Interviewer: A lone tryptophan sits on the sheet of our target, small ribosomal subunit protein bS6 from Bacillota. The binder is a nanobody.

Target sequence: MNKYEILYIIQNGIDDDQKSSTVEKYSKLVETLNGKVESVDKWGTKKYAYPIDYKNEGYYVLMNFEADDTVPAEIRRQMGNDENVVREMIIRK

Starting nanobody: QLQLVESGGGLVQAGGSMRLSCAASRHIRFFTMGWHRQAPGKQRELVAKINPDGTNYADSVKGRFTISRDNTKNTVYLQMNSLKVEDTAVYYCAAWLNWAAETYWGQGTQVTVSS

The predicted pose of the binder on its target:
């Protein structure tokens, strides 16, 4: 088990309930993959330096989790297919 | 909100060394952290930056200045060696996230290099 930190951006064009559901989706995905979520910190809406998908802002979320080394790739795969996730970065601690 | 507080500035003789510190109020792991400086009558310029991919330096300070970070203390450092009179400036700590427009700035700390 290794410790990871992910920063991801949820598109700001969806409502607060959908943003919360997206956050919960990825917290549960970690647990489904036999990981442990250590924390979730909603950093909130921030303006982009330049438009992304014709939007000027996105909703930033930070999640700390423990998992085996196969889990980050699966999270990236699902986020890449998720229309509500704009960008992500994962760092092994 | 991210708050940045610089410390370590002051008066130093040319050829001397000085270390600046920048304490952040929250996690800085994903932030690009930087040091900028503004000398009297000049524009503020980037001196050094550090992000997860590495470090970059202005040509005028390469080999003399070193930026580093301690993510457990949420602190960024600028080690300044072989100081020159032209390094005299107010030094500002800055932080920004990838893709985000907002830059967070400290209040600045004065560095004065005397001959």
């Amino acid at each position: 088990m290794n410790k990871y930190e992910i920063l991801y951006i949820i598109q700001n064009g969806i409502d607060d309930d959908q943003k919360s559901s997206t956050v919960e989706k990825y917290s549960k995905l970690v647990e489904t993959l036999n990981g442990k979520v250590e924390s979730v910190d909603k950093w909130g809406t921030k303006k982009y330096a330049y438009p992304i998908d014709y939007k000027n802002e996105g909703y930033y979320v930070l999640m700390n989790f423990e998992a085996d080394d196969t889990v980050p790739a699966e999270i990236r795969r699902q986020m890449g297919n998720d229309e509500n996730v704009v960008r992500e970065m994962i760092i092994r601690k | 909100q991210l708050q940045l507080v610089e410390s370590g500035g002051g008066l130093v003789q040319a050829g001397g060394s000085m270390r600046l510190s920048c304490a952040a109020s929250r996690h800085i792991r994903f932030f690009t952290m930087g040091w900028h400086r503004q000398a009297p009558g000049k524009q503020r310029e980037l001196v050094a930056k550090i992000n997860p991919d590495g470090t970059n330096y202005a040509d005028s300070v390469k080999g003399r200045f070193t930026i580093s970070r301690d993510n457990t203390k949420n602190t960024v450092y600028l080690q300044m060696n072989s100081l020159k009179v032209e390094d005299t400036a107010v030094y500002y700590c800055a932080a920004w996230l990838n893709w985000a427009a907002e830059t967070y700035w400290g209040q600045g700390t004065q560095v004065t290099v005397s001959s």

How do they meet?

Designer: That tryptophan is W43, numbering sequentially along each chain. The binder's CDR3 lies against it and pairs backbones with target K47 and A49, while CDR1 covers the sheet around target L7, M89 and I91. All structures and binding effects here are computed estimates that experiments would have to confirm.

Interviewer: In the first round, is binding impaired by L97->D/A101->Y?

Designer: Yes, it's predicted to be impaired. In CDR3, L97 rests against target W43, K46 and Y60, while A101 touches target A49 and bonds to the backbone of K47. The variant has no reliable placement. Burying a charge or crowding the backbone pairing could be responsible, but the swaps come together. The start stays the best design so far.

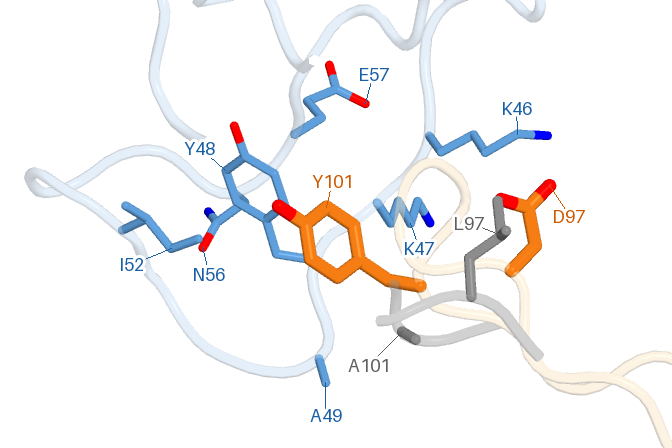
L97->D/A101->Y laid onto the earlier pose near target K46, K47 and A49, with old side chains gray, new ones orange and target residues blue. Throughout, dashed lines are the polar contacts of just the one model drawn; only those that persist from model to model count as bonds in the text.

Interviewer: Imagine a version differing only by N98->M/W99->V. How would its affinity compare?

Designer: Predicted affinity is comparable, so neither swap is kept. Binder N98 touches target M89, and methionine extends that to L7, I9, R87 and E88. Next door, valine gives up the tryptophan's contacts with target I9 and R87 and lies against Y48, Y50 and I52. Both positions keep their backbone hydrogen bonds. A gain at one may offset a loss at the other.

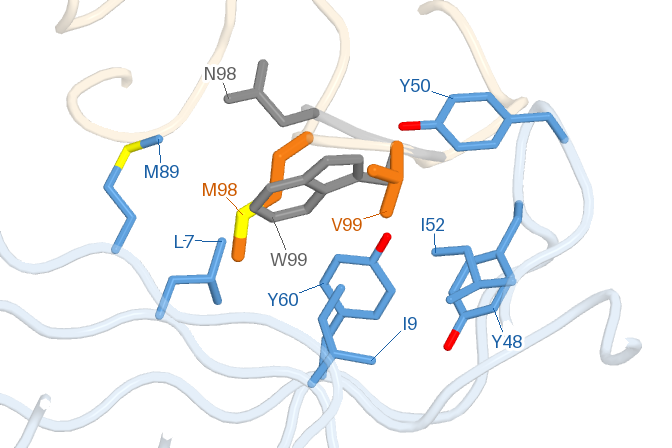
N98->M/W99->V among target L7, I9, Y48, I52 and M89.

Interviewer: Does Y104->D leave binding intact?

Designer: Yes, essentially untouched in the prediction. This CDR3 tyrosine only grazes target K46, and aspartate finds no lasting partner despite its opposite charge. Binder N98 also slips off target M89, at no evident cost. The position seems peripheral, and tyrosine stays.

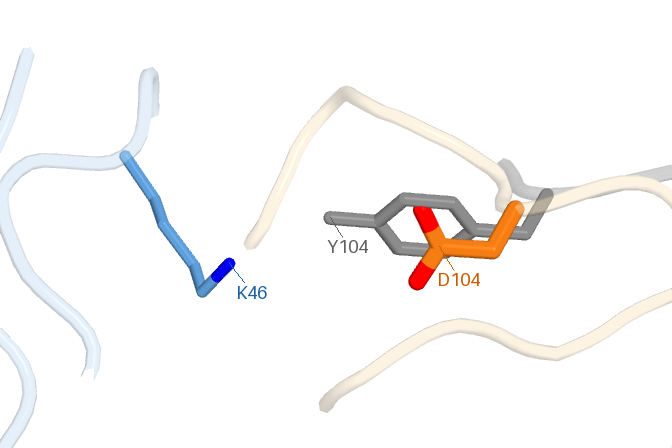
Y104->D beside target K46.

Interviewer: Would F30->L/N51->S likely compromise the binder's hold?

Designer: Yes, the modelled hold weakens. F30 in CDR1 nestles among target E5, I6, L7, L62, M89 and I91, whereas N51 in CDR2 has no regular partner on the target. The variant's pose is uncertain. Leucine may fill that largely hydrophobic patch less well, though an effect of the serine can't be excluded. Both are dropped.

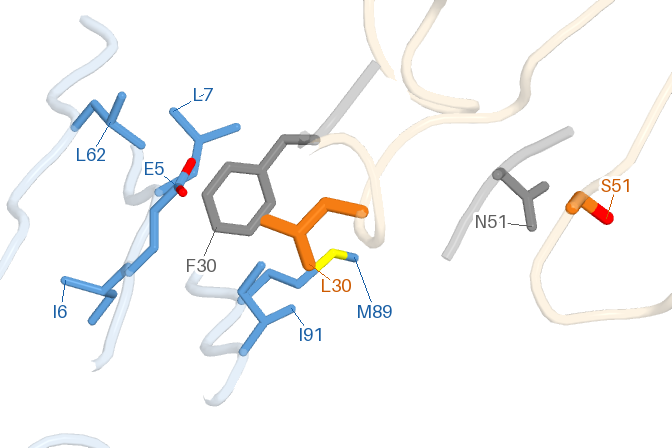
F30->L/N51->S with target L7, L62, M89 and I91.

Interviewer: Does A100->V impair binding?

Designer: Yes, computed binding is impaired. A100 in CDR3 just brushes target K47, Y48, A49 and Y60, and with valine no convincing complex emerges. Light contact needn't mean spare room, and a branched side chain may crowd this spot. Alanine stays.

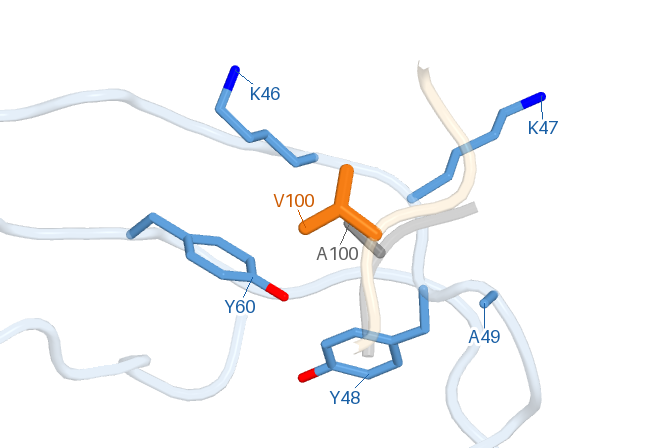
A100->V beside target K47, Y48, A49 and Y60.

Interviewer: Tell me plainly whether F31->N/N98->S helps or harms.

Designer: It harms predicted binding, so both are left behind. F31 in CDR1 skims target W43, and binder N98 touches target M89 while its backbone bonds to Y60. The variant can't be placed with confidence. Both replacements are small and polar and may cover less surface, but I can't divide the blame.

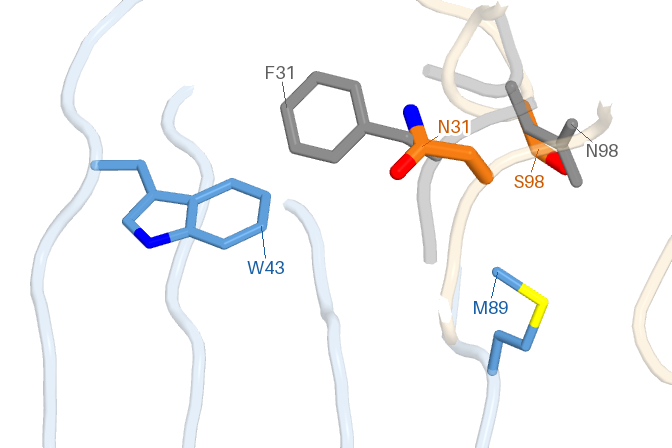
F31->N/N98->S with target W43 and M89.

Interviewer: Is binding impaired by R26->N?

Designer: No, it's predicted to be preserved. R26 in CDR1 forms a salt bridge with target D41, and asparagine puts nothing steady in its place. That bridge appears to be worth little, as is common when water competes for the charges. With no gain, the start stands.

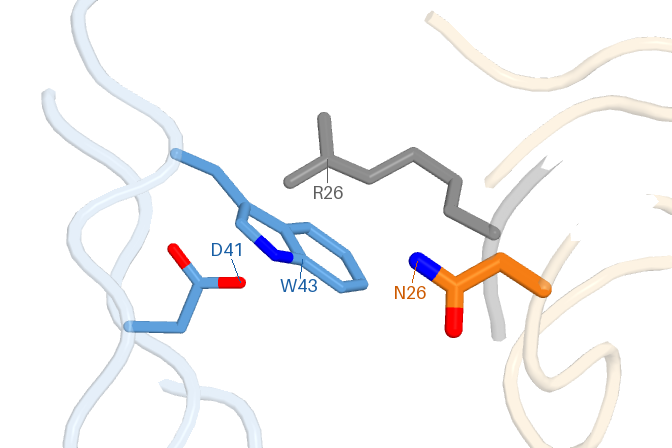
R26->N near target D41 and W43.

Interviewer: Picture the start with R26->N/A100->N. How does affinity compare?

Designer: Expected affinity is lower, and the pair is dropped. Where binder R26 bridges to target D41 and A100 sits lightly by target Y48 and Y60, the variant offers no trustworthy pose. Since R26->N alone changes little, suspicion falls on position 100, where asparagine, like valine, may be too large.

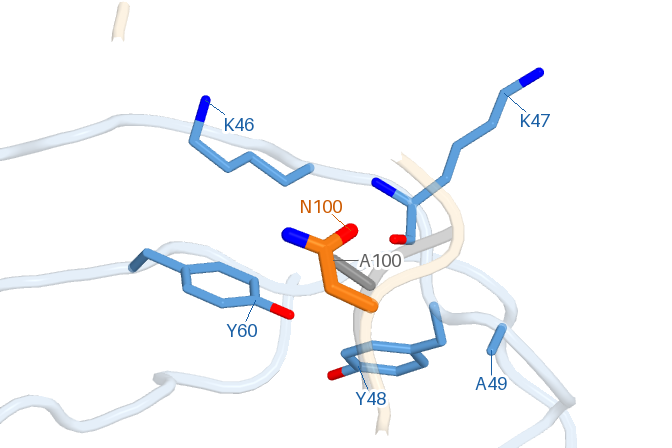
A100->N beside target K47, Y48, A49 and Y60.

Interviewer: Does N98->L leave binding intact?

Designer: Yes, and it greatly improves predicted binding. Leucine keeps the backbone bond to target Y60 and the contact with M89, while binder W99 gains target E88. So small a change in contacts doesn't explain so large an effect. My inference is that a nonpolar side chain suits the methionine's surroundings better than an amide, which must shed water. This becomes the best design so far.

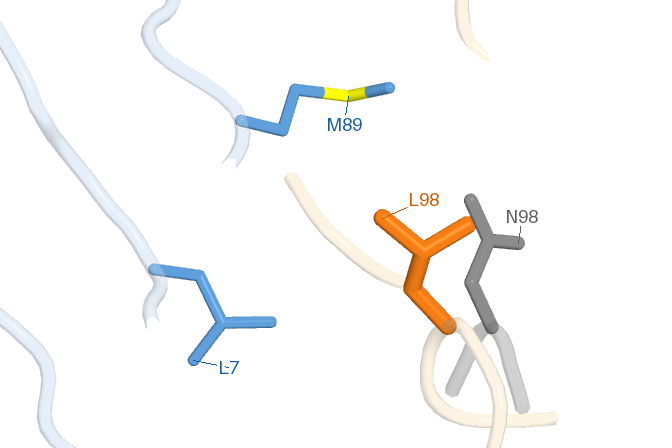
N98->L near target L7 and M89.

Interviewer: On that new background, would L97->H likely compromise the hold?

Designer: Yes, severely, according to the prediction. Leucine lies against target W43, K46 and Y60, and histidine leaves the binding arrangement unresolved. Those aromatic rings and the lysine's carbon chain probably prefer a greasy partner, which also fits the earlier round with aspartate here. L97 stays.

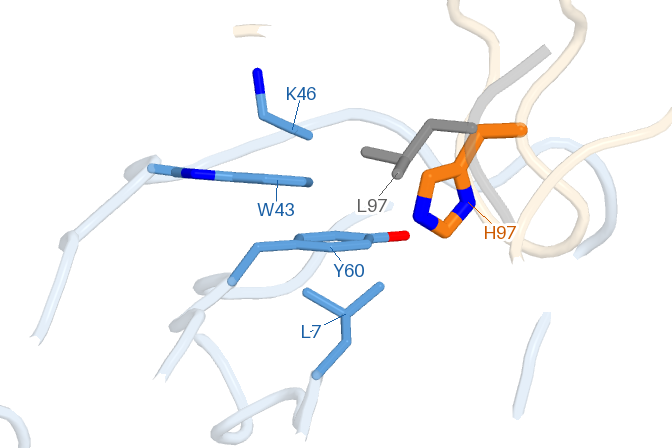
L97->H among target L7, W43, K46 and Y60.

Interviewer: Does L98->T/W99->Y impair binding?

Designer: Yes, modelled binding is impaired. Threonine retains leucine's contacts with target Y60 and M89. Tyrosine keeps the backbone bond to target A49 and still touches R87, but trades I9 and E88 for I52 and M89. With the backbone bonds surviving, poorer hydrophobic packing at either position is a plausible cause. Neither is kept.

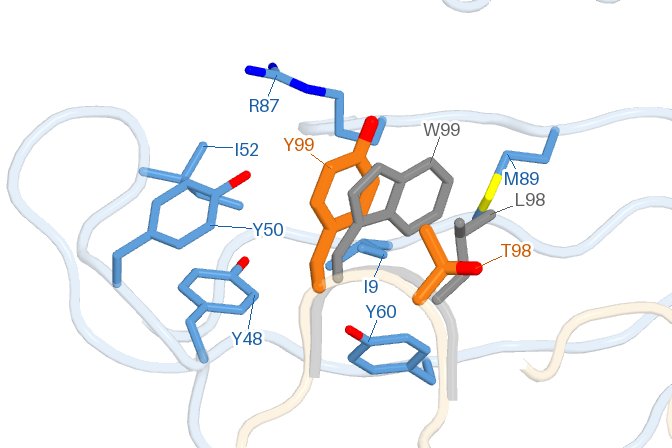
L98->T/W99->Y with target I9, I52, Y60, R87 and M89.

Interviewer: Plainly, does A100->K help or harm?

Designer: It harms predicted binding badly. In the best design so far, the backbone of A100 hydrogen-bonds to target Y60. With lysine there's no dependable pose. A long, charged side chain probably can't fit where the loop runs so close to the target, so alanine remains.

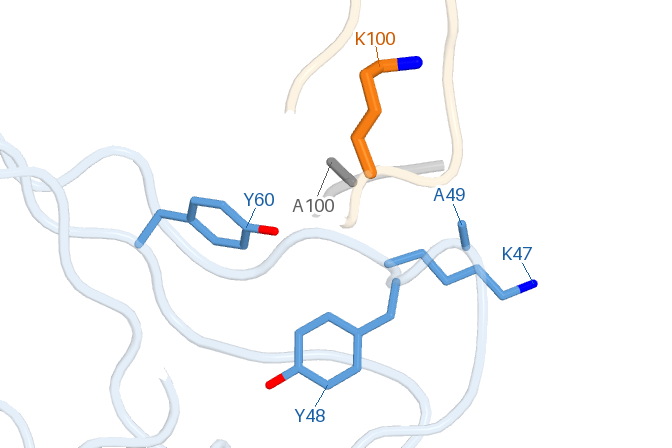
A100->K beside target K47, Y48, A49 and Y60.

Interviewer: Is binding impaired by R26->N/W99->M?

Designer: Yes, heavily in the prediction, and both are discarded. Binder R26 now leans on target W43, a contact asparagine loses. Methionine at 99 keeps target I9, R87 and the A49 backbone bond, exchanging E88 for Y48 and I52. A flexible chain may be a poor substitute for tryptophan's broad ring. That's the likelier cause, although R26->N looks neutral alone only on the starting background.

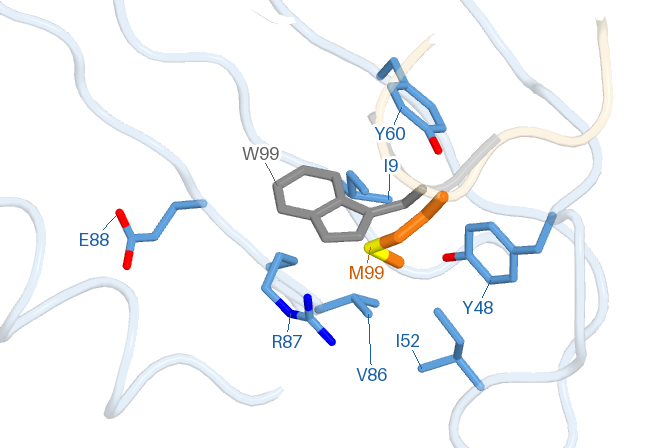
W99->M among target I9, Y48, I52, R87 and E88.

Interviewer: Suppose the only difference is P52->L. How would affinity compare?

Designer: Predicted affinity is much higher. This CDR2 proline has no persistent target contact by now, and leucine merely grazes target M89. Elsewhere, binder L98 gains target L7, and binder R29 settles against target E5 and loses a close approach of like charges with target K93. Replacing the rigid proline may let the loops seat better, making the benefit largely indirect. L52 carries forward alongside L98.

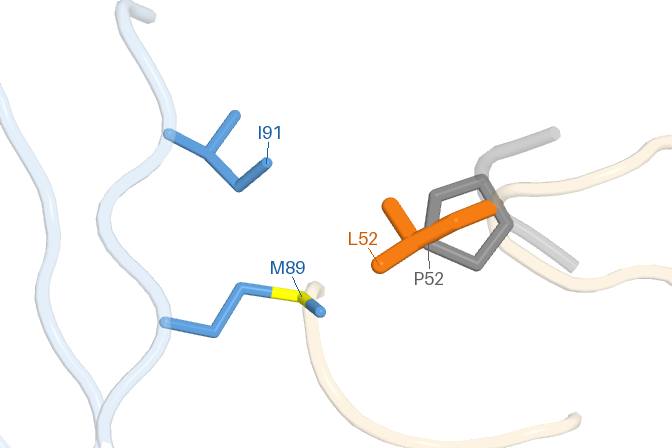
P52->L near target M89 and I91.

Interviewer: Does F30->W/W99->L leave binding intact?

Designer: No, it impairs computed binding. Tryptophan at 30 adds a hydrogen bond to target E5 but loses I6 and L62. Leucine at 99 keeps its backbone bond, yet abandons target L7, I9, R87 and E88 for I52. Binder L98 also loses target L7, binder A100 loses its bond to target Y60, and the charge repulsion with target K93 returns. The disturbance seems widespread, and neither swap is isolated or kept.

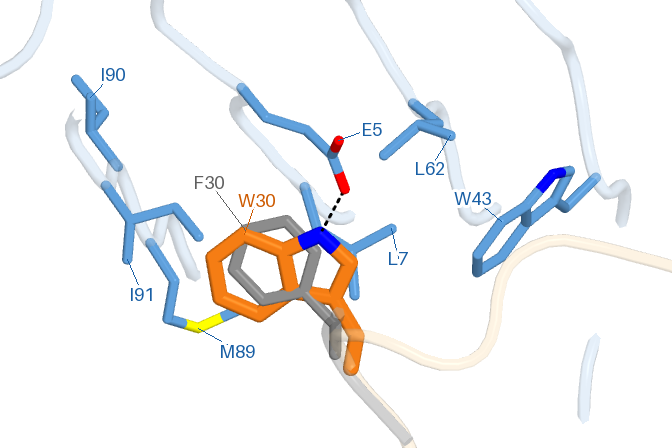
F30->W among target E5, L7, L62, M89 and I91.

Interviewer: Would A100->E/A101->W likely compromise the hold?

Designer: Yes, it's expected to be far weaker. These alanines bond through their backbones to target Y60 and K47 respectively, and the variant finds no credible seat. Added bulk may keep the backbones apart. Position 100 could account for that alone, so this says less about 101. Both are rejected.

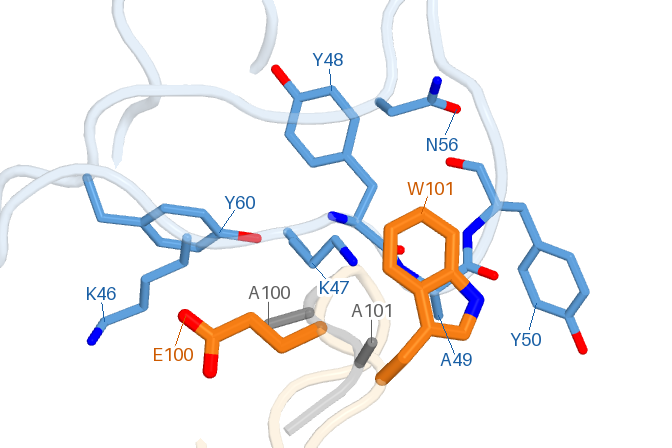
A100->E/A101->W laid onto the earlier pose near target K47, Y48, A49 and Y60.

Interviewer: Does W99->F impair binding?

Designer: Yes, predicted binding falls sharply. Phenylalanine retains target R87 and the A49 backbone bond, but loses L7, I9 and E88 while picking up I52. Binder A101 gains contact with target A49, and binder A100 loses its bond to target Y60. This single swap suggests that being aromatic isn't enough and that tryptophan's reach matters. W99 stays.

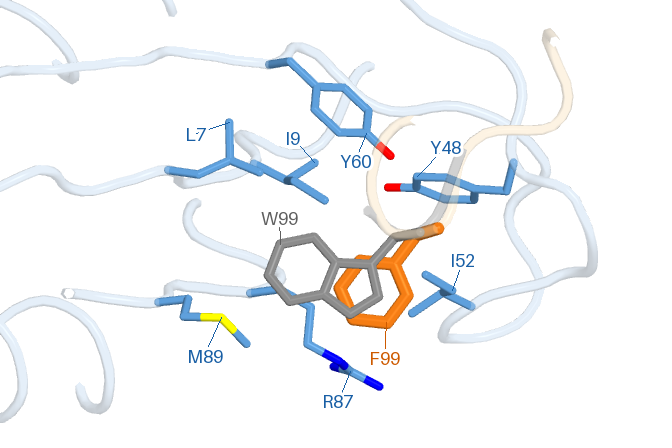
W99->F among target L7, I9, I52, Y60 and R87.

Interviewer: Tell me plainly whether R26->L/A101->G helps or harms.

Designer: It helps predicted binding, and both are kept. Leucine rests on target W43 as arginine does, and glycine preserves the backbone bond to target K47, so the contacts don't explain the gain. Leucine may suit the ring better, or glycine may ease the loop's backbone pairing. Neither can take sole credit.

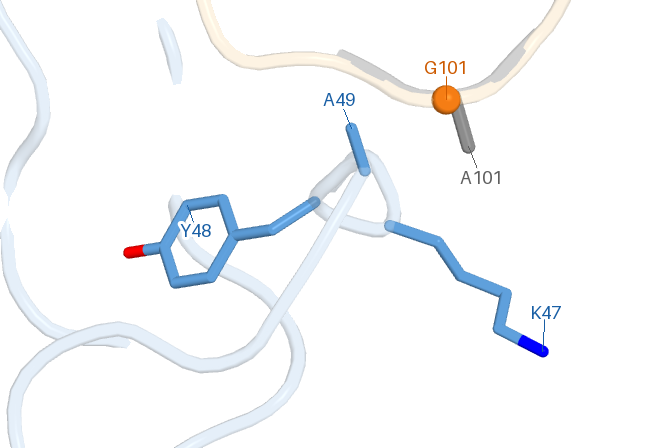
A101->G beside target K47, Y48 and A49.

Interviewer: Which design comes out best overall?

Designer: The one carrying R26->L/P52->L/N98->L/A101->G. It's predicted to bind far better than the start, with a confidently modelled interface.

Its sequence: QLQLVESGGGLVQAGGSMRLSCAASLHIRFFTMGWHRQAPGKQRELVAKINLDGTNYADSVKGRFTISRDNTKNTVYLQMNSLKVEDTAVYYCAAWLLWAGETYWGQGTQVTVSS

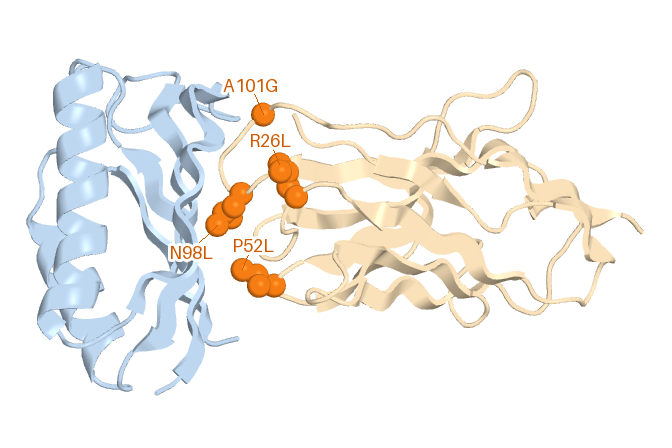
The whole final complex, with the target pale blue, the binder pale orange and the side chains that differ from the start as orange spheres.

Interviewer: So what does this target want from a binder?

Designer: The predictions favor well-fitted hydrophobic side chains across its sheet. In CDR3, that means leucine at 97 against target W43, K46 and Y60, leucine at 98 on target L7 and M89, and tryptophan at 99 reaching target L7, I9 and R87. In CDR1, phenylalanine at 30 covers the patch around target L62 and I91, though its evidence comes from paired swaps.

They also favor close backbone bonding from CDR3 to target K47, A49 and Y60, with alanine at binder position 100. Glycine at 101 and leucine at 26 are supported as a pair, and leucine at 52 appears to help its neighbors settle. The starting salt bridge from binder R26 and the tyrosine at 104 look dispensable on the starting background.

What they argue against is polar or charged side chains at 97 and 98, a smaller replacement for W99 without something to make up its packing, and extra bulk at 100.